# Substitutions in an antibody Fv modelled against a SpoVT-AbrB domain-containing protein

Target, a SpoVT-AbrB domain-containing protein from Methanosarcinaceae (possibly a single domain of it): MIRTKNGFIIDPEIESYIMENKKDFRVCTTCGGPVIVPTELKPAKPSDIKIEIGDNVLYVSKIQARYLRRFDKFMLEQYRNSPLCSIG

Starting Fv: VH: EVQLVESGGGLIQPGGSLRLSCSASEFTYGFYLETWVRQAPGKGLEWVSIILDDGITSYADSVKGRFSISRDDSRNTLYLQMNSLRAEDTAVYYCARDEYDPDSTDSDGYRVIWGQGTMVTVSS VL: QSALTQPPSASGSPGQSVTISCTGTRSDLGDDDEVSWYQQHPGKAPKLIISENNKRPSGVPARFSGSKSGNRASLTVSGLQTEDEADYYCSSFNLNSISIVFGTGTKVTVL

Computed backbone of the complex, before any changes:
Amino acid sequence: MIRTKNGFIIDPEIESYIMENKKDFRVCTTCGGPVIVPTELKPAKPSDIKIEIGDNVLYVSKIQARYLRRFDKFMLEQYRNSPLCSIG
Amino acid sequence: EVQLVESGGGLIQPGGSLRLSCSASEFTYGFYLETWVRQAPGKGLEWVSIILDDGITSYADSVKGRFSISRDDSRNTLYLQMNSLRAEDTAVYYCARDEYDPDSTDSDGYRVIWGQGTMVTVSS
Amino acid sequence: QSALTQPPSASGSPGQSVTISCTGTRSDLGDDDEVSWYQQHPGKAPKLIISENNKRPSGVPARFSGSKSGNRASLTVSGLQTEDEADYYCSSFNLNSISIVFGTGTKVTVL
Repeated sequence: MIRTKNGFIIDPEIESYIMENKKDFRVCTTCGGPVIVPTELKPAKPSDIKIEIGDNVLYVSKIQARYLRRFDKFMLEQYRNSPLCSIG
Repeated sequence: EVQLVESGGGLIQPGGSLRLSCSASEFTYGFYLETWVRQAPGKGLEWVSIILDDGITSYADSVKGRFSISRDDSRNTLYLQMNSLRAEDTAVYYCARDEYDPDSTDSDGYRVIWGQGTMVTVSS
Repeated sequence: QSALTQPPSASGSPGQSVTISCTGTRSDLGDDDEVSWYQQHPGKAPKLIISENNKRPSGVPARFSGSKSGNRASLTVSGLQTEDEADYYCSSFNLNSISIVFGTGTKVTVL
């Protein structure tokens, strides 16, 4: 697990996924739990917390950052068993 | 209507230990975090400890190494293990649950529920 | 440890406004940190009256309002009523250190 400067604990597989896709992502809530999606699908808000990953950013809302500090590989779309039902 | 009830307070000598419990009447289906906050007689509120939804914990400097927060989800109960108690730990101890409903539509989705407190007195 | 600075007391007559300041260091109350306000009557547990700097939970009267700019927050009680006589605490959740800090508290007296 990778520790960020701002206190997040991130699965290395998430880091690899973002770096390989070379685009920005945001943490999003679905009926199956939290998921990481491209910012094209769920735009970042100005108030979001930024986690720098290579040349890209993983965005987390201030509300989510109060409750969730561990991001595991099961937040990646390829590990999801249910459709995205609430992306915003 | 979630209600929080603290128990386990009492009179203890310095160096002693106590375990506080905080029972919740209902489970929360949104995001939540739980805290212990204390208030010495005639004084203000002081944060003691926090446990997040994902189990990450944090402590005030004044209690690090002496106090331990934990949660038993099967019993819907929060705990505070207090070791090496000192006179300055004398206070009413409150548990609080901060809840967030991600599906909230009107006002913000935050709710904070407080228990009534349990008194801990550390005296020789 | 650290605490957010509040005036120890404030007072007003019924119908007047009272504003309570809450100031922290940048480490205790930074740009990304949000302020909550709690009301506490004697012998009772605190009650949340403002969250996210300026949001009122359901059931909190509209006469309570909050704001934040930089490391300074304010609570205003307009149209002061006798039941508003209580202690008021600001609080901040520090996202970087995963910690909470309370203000020193303000006793509001209704004259």

The site centres on the target's helical residues K62, I63, A65, R66 and Y67 and the following loop, L68, R69 and R70, giving a basic surface with exposed hydrophobic groups. Numbering is sequential along each chain and follows no antibody scheme.

Every structure and binding outcome here is computed, and none is measured. Each candidate adds one substitution to the incumbent, the best design so far, and is compared with it.

## Heavy-chain F31→V

With F31→V, predicted affinity is retained. In CDR-H1, phenylalanine packs against target Y67 and L68, while the smaller valine reaches only Y67. Heavy-chain L52 and D53 gain contacts with Y67, which may offset the loss. The starting design remains the incumbent.

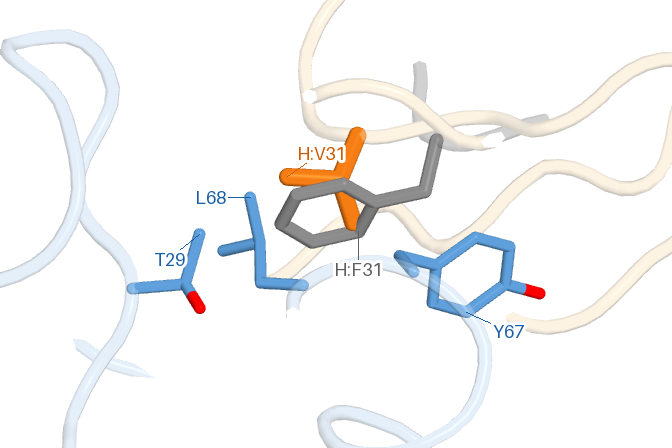
Heavy-chain F31→V beside target T29, Y67 and L68, with the old side chain in gray, the new one in orange and target residues in blue. Throughout, dashed lines are the polar contacts of just the one model drawn; the text follows the consensus of the predictions, so the two can differ.

## Heavy-chain D98→Q

Assuming the binder acquires D98→Q, the complex is expected to be less stable. This CDR-H3 aspartate forms a salt bridge with target R66 and a hydrogen bond with Y67. Neutral glutamine only grazes them, suggesting that a polar group alone cannot replace the carboxylate. D98 stays.

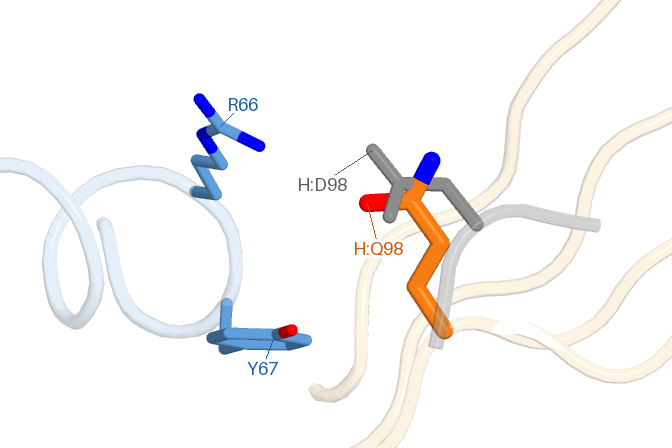
Heavy-chain D98→Q with target R66 and Y67.

## Heavy-chain D53→V

The D53→V candidate is predicted to bind about as well as the incumbent. Both side chains make only marginal contact with target Y67 from CDR-H2, so the exchange appears to matter little, although heavy-chain F31 loses its packing against target L68. The substitution is not adopted.

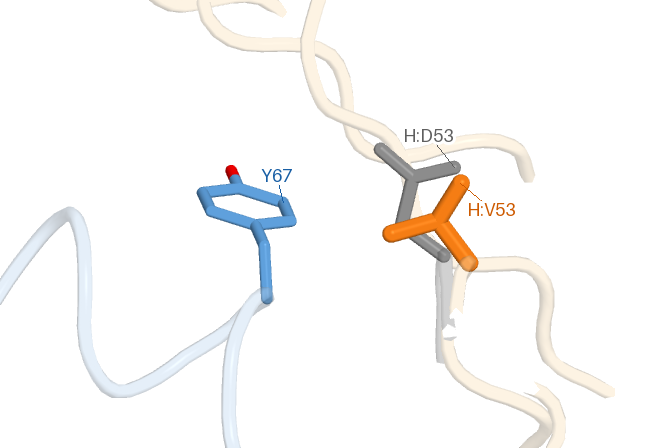
Heavy-chain D53→V near target Y67.

## Heavy-chain D54→N

If D54→N is introduced, modelled binding is impaired. The CDR-H2 aspartate hydrogen-bonds to the backbone of target R69 and R70 and packs against R70. Asparagine yields no reliable binding pose despite its similar shape, which points to a need for the charged carboxylate. D54 is kept.

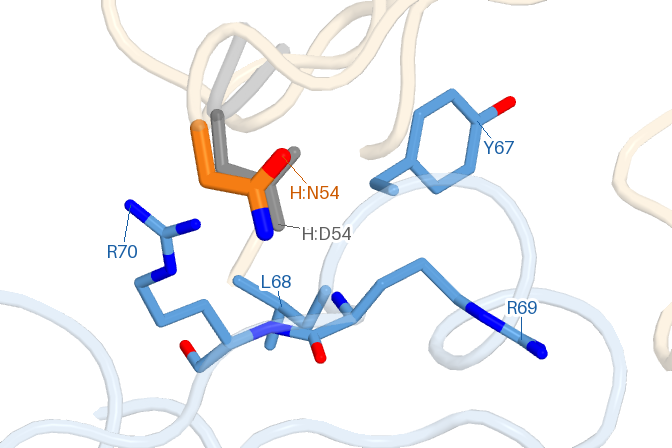
Heavy-chain D54→N with target Y67, L68, R69 and R70.

## Heavy-chain L52→E

The computed consequence of L52→E is a loss in complex formation. Leucine, also in CDR-H2, rests against target R69. Glutamate could in principle pair with that arginine, but the candidate cannot be placed on the target with confidence. The position may need a nonpolar surface, and leucine stays.

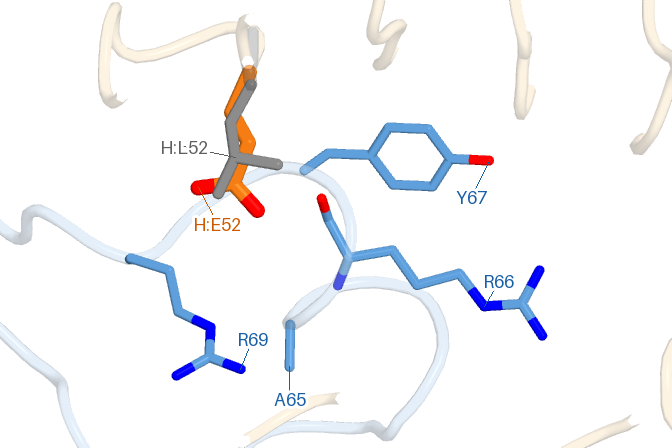
Heavy-chain L52→E with target A65, R66, Y67 and R69.

## Heavy-chain L33→R

Predicted affinity improves with L33→R. In CDR-H1, leucine contacts only target Y67, whereas arginine packs against both R66 and Y67 and hydrogen-bonds to the R66 backbone. These additions apparently outweigh the closeness of like charges.

Heavy-chain L52 also gains packing on target Y67, and heavy-chain D53 forms a backbone-to-backbone hydrogen bond with it, while heavy-chain I56 loses contact with target R69. This candidate becomes the incumbent.

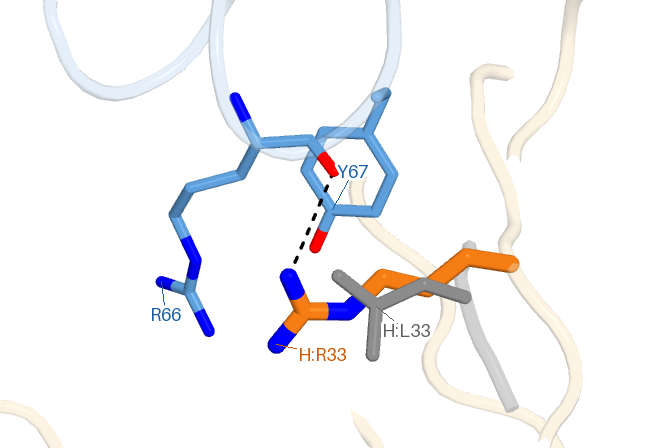
Heavy-chain L33→R with target R66 and Y67.

## Heavy-chain D54→T

Once the binder carries D54→T, the complex is expected to be far less stable. In the incumbent, aspartate packs against target L68 and R70 and bonds to the R69 and R70 backbone. Threonine gives no dependable pose, plausibly because its short, uncharged side chain cannot reproduce those bonds. It is discarded.

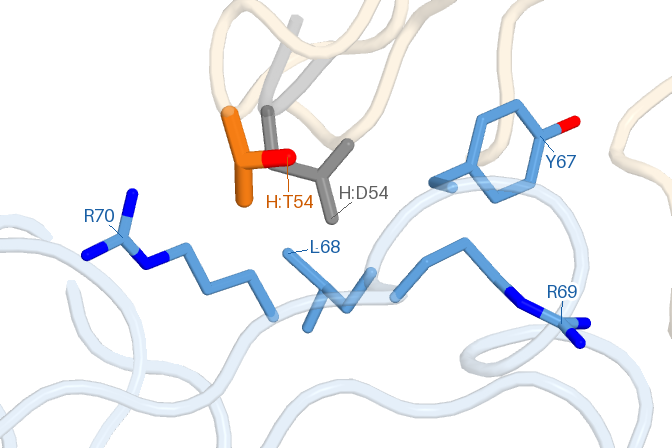
Heavy-chain D54→T with target Y67, L68, R69 and R70.

## Heavy-chain R33→K

Against the incumbent, R33→K is predicted to give the weaker binder. Lysine keeps the positive charge and the packing on target Y67 but loses arginine's contacts with R66, as does heavy-chain Y110 its packing there. Arginine's advantage therefore seems to come from its reach and its flat, hydrogen-bonding guanidinium group. R33 stays.

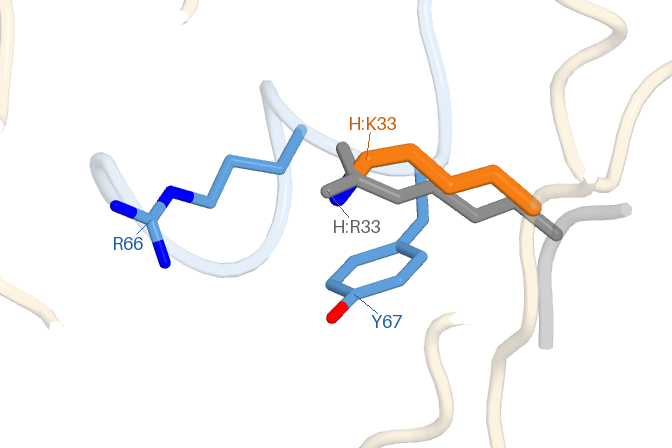
Heavy-chain R33→K with target R66 and Y67.

## Heavy-chain D98→W

Introducing D98→W impairs computed binding. Tryptophan packs against target Y67 but gives up the hydrogen bond to it and the salt bridge with R66. Heavy-chain R33 and Y110 also lose their hydrogen bonds to target R66.

Light-chain E34 and E52 engage that arginine instead, by packing and a salt bridge respectively, but apparently do not compensate. As with glutamine, the missing carboxylate is a likely cause, and D98 is kept.

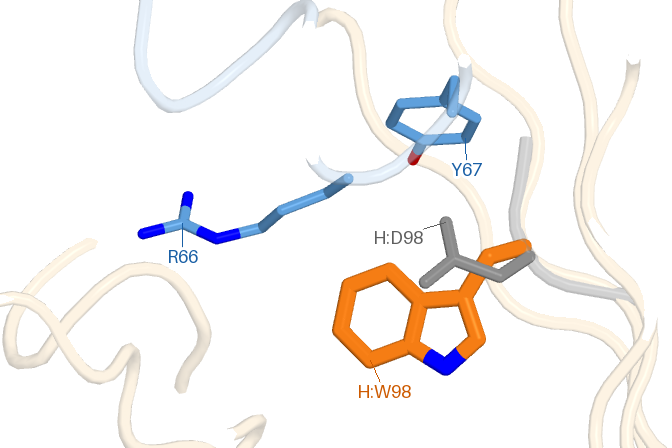
Heavy-chain D98→W with target R66 and Y67.

## Heavy-chain L52→Q

For complex formation, L52→Q brings a large predicted loss. Leucine now packs against target Y67 and R69, and glutamine leaves no trustworthy pose. Since neutral and acidic replacements both fare poorly, the loss of leucine's hydrophobic shape is a better explanation than charge. The incumbent is unchanged.

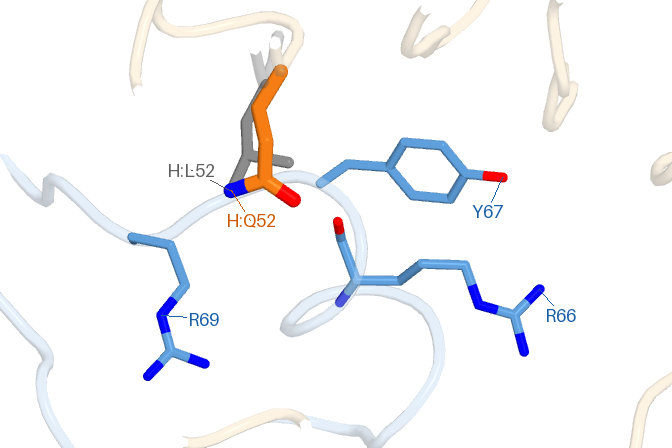
Heavy-chain L52→Q with target R66, Y67 and R69.

## Heavy-chain G30→N

Modelled affinity holds steady with G30→N. Neither residue makes a lasting contact with the target from this CDR-H1 position. The salt bridge to target R66 shifts from heavy-chain D98 to light-chain E34, and heavy-chain Y110 loses its hydrogen bond to R66, without evident net effect. Glycine stays.

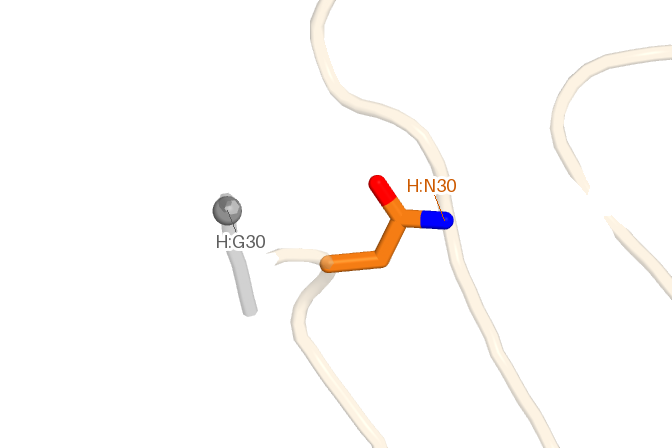
Heavy-chain G30→N, with no target residue close enough to be drawn.

## Heavy-chain F31→N

Assuming F31→N is made, the complex is expected to be about as stable as before. Phenylalanine touches target T29, Y67 and L68, while asparagine keeps only Y67, and heavy-chain I56 loses its packing on target R70. Together with the valine result, this suggests that the ring's extra contacts contribute little. The substitution is not adopted.

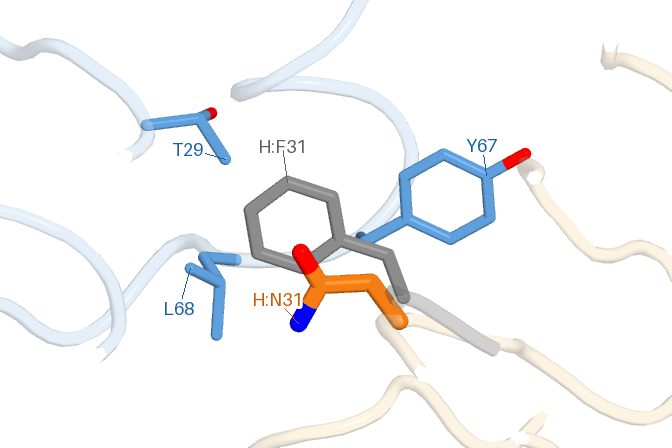
Heavy-chain F31→N with target T29, Y67 and L68.

## Heavy-chain D53→F

The D53→F candidate is predicted to bind more strongly than the incumbent. Both residues pack against target Y67 and share a backbone-to-backbone hydrogen bond with it, so the contacts do not explain the gain. A larger side chain may fit this edge of the site better. F53 joins R33 in the new incumbent.

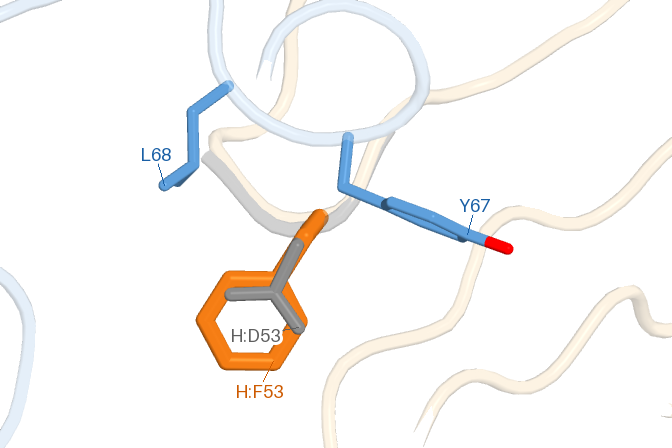
Heavy-chain D53→F with target Y67 and L68.

## Heavy-chain Y110→G

If Y110→G is introduced, computed binding is essentially unchanged. The CDR-H3 tyrosine packs against target R66, and glycine makes no persistent contact. Removing an entire ring at no clear cost suggests that this packing is dispensable here. Without a gain, the incumbent keeps Y110.

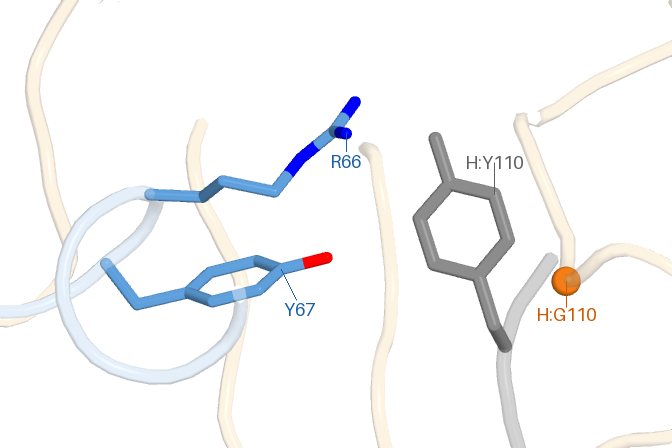
Heavy-chain Y110→G with target R66 and Y67.

## Heavy-chain F53→Q

F53→Q makes no clear difference to predicted complex formation. Glutamine preserves the backbone hydrogen bond with target Y67 and packs against L68 in place of Y67, while heavy-chain F31 gains contact with target Q64.

An aromatic ring thus seems unnecessary. Phenylalanine and glutamine both reach farther than aspartate or valine, which may matter, although valine was examined in a different background. F53 stays.

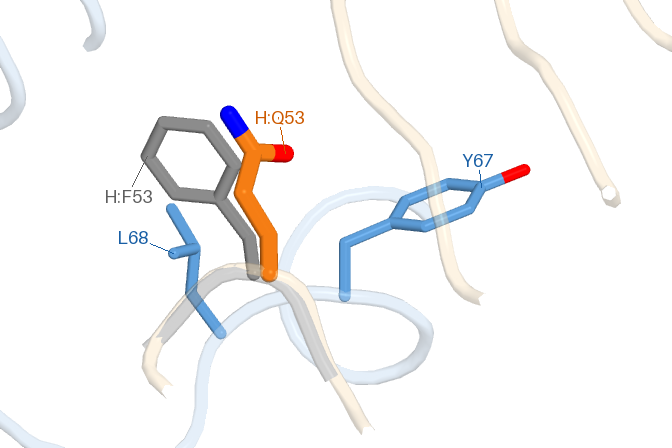
Heavy-chain F53→Q with target Y67 and L68.

## Heavy-chain D54→Y

Predicted affinity falls sharply with D54→Y. Tyrosine packs against target P34 and L68, and heavy-chain F31 also reaches P34, but the hydrogen bonds to the R69 and R70 backbone disappear. The asparagine, threonine and tyrosine results all fit a carboxylate that anchors this target loop by accepting bonds from backbone NH groups. D54 is kept.

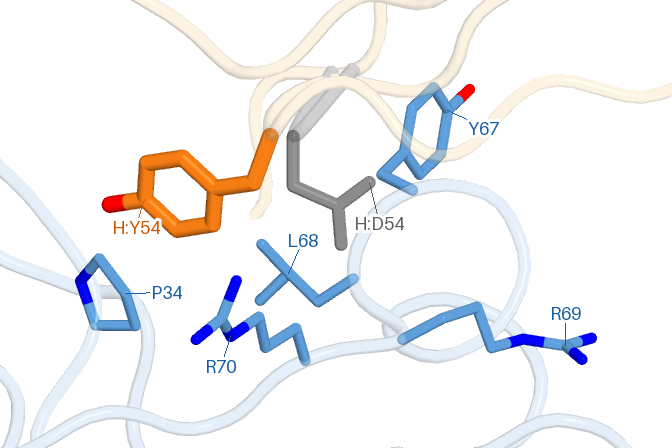
Heavy-chain D54→Y with target P34, Y67, L68, R69 and R70.

## Light-chain L95→W

Should the binder acquire L95→W, the complex is expected to be less stable. In CDR-L3, leucine packs against K62 and A65 on the target helix. Tryptophan retains the backbone hydrogen bond to target R69 but packs against N6 and I49 instead. The indole may be too bulky to sit against the helix, and leucine stays.

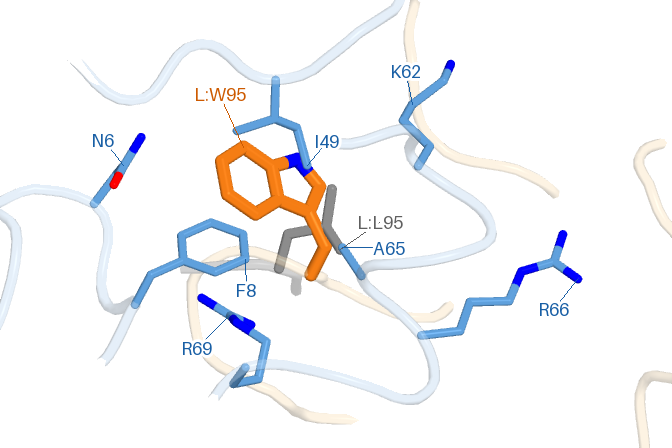
Light-chain L95→W with target N6, F8, I49, K62, A65, R66 and R69.

## Heavy-chain Y29→S

Relative to the incumbent, Y29→S is predicted to give the stronger binder. Neither residue has a sustained contact with the target, so direct interactions do not account for the result. An indirect effect on the shape of CDR-H1 is possible. The substitution is carried forward.

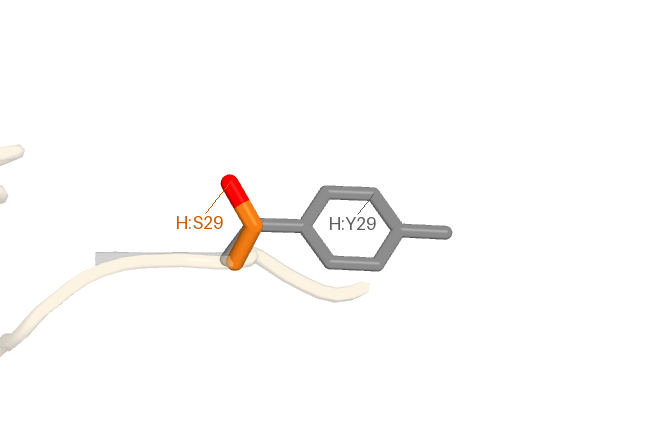
Heavy-chain Y29→S, with no target residue near enough to be shown.

## The resulting design

The best design overall combines heavy-chain Y29→S, L33→R and D53→F. It is predicted to bind far better than the starting Fv, with moderate confidence in the modelled interface.

Final Fv: VH: EVQLVESGGGLIQPGGSLRLSCSASEFTSGFYRETWVRQAPGKGLEWVSIILFDGITSYADSVKGRFSISRDDSRNTLYLQMNSLRAEDTAVYYCARDEYDPDSTDSDGYRVIWGQGTMVTVSS VL: QSALTQPPSASGSPGQSVTISCTGTRSDLGDDDEVSWYQQHPGKAPKLIISENNKRPSGVPARFSGSKSGNRASLTVSGLQTEDEADYYCSSFNLNSISIVFGTGTKVTVL

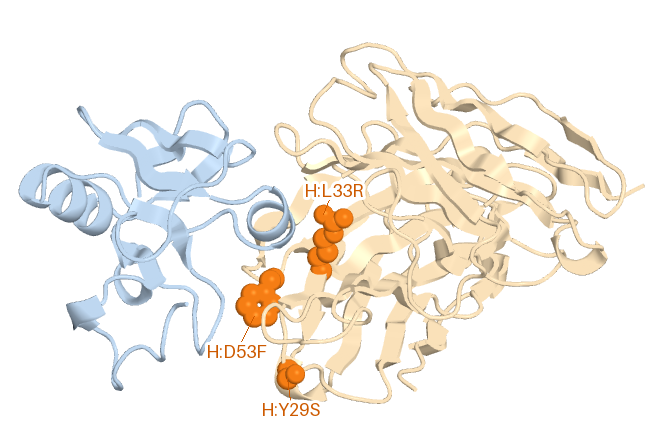
The whole final complex, with the target in pale blue, the binder in pale orange and the side chains that differ from the start as orange spheres.

## What the predictions favor against this target

The predictions favor a binder that surrounds target R66 and Y67 and holds the backbone at R69 and R70. That backbone is best served by aspartate at heavy-chain 54, with hydrophobic leucine at heavy-chain 52 lying against target R69.

At target R66 and Y67, the preferred partners are arginine at heavy-chain 33 and aspartate at heavy-chain 98. In the final model, R33 packs against both, though its hydrogen bond to the target backbone is absent. D98 hydrogen-bonds to target Y67, and light-chain E34 supplies the salt bridge to R66.

Leucine at light-chain 95 suits target K62 and A65. Light-chain D32 pairs with target K62, and heavy-chain Y100 packs against target I63 and Y67, but neither was varied. Heavy-chain 53 accepts phenylalanine or glutamine, and serine is favored over tyrosine at heavy-chain 29 for reasons that remain unclear. Heavy-chain 30, 31 and 110 tolerate the replacements tried.

The predictions argue against removing the carboxylate at heavy-chain 54 or 98, placing a polar side chain at heavy-chain 52, or putting tryptophan at light-chain 95. They also disfavor choosing by charge alone: on this basic surface, glutamate at heavy-chain 52 lowers predicted affinity, while arginine at heavy-chain 33 raises it and lysine does not match it.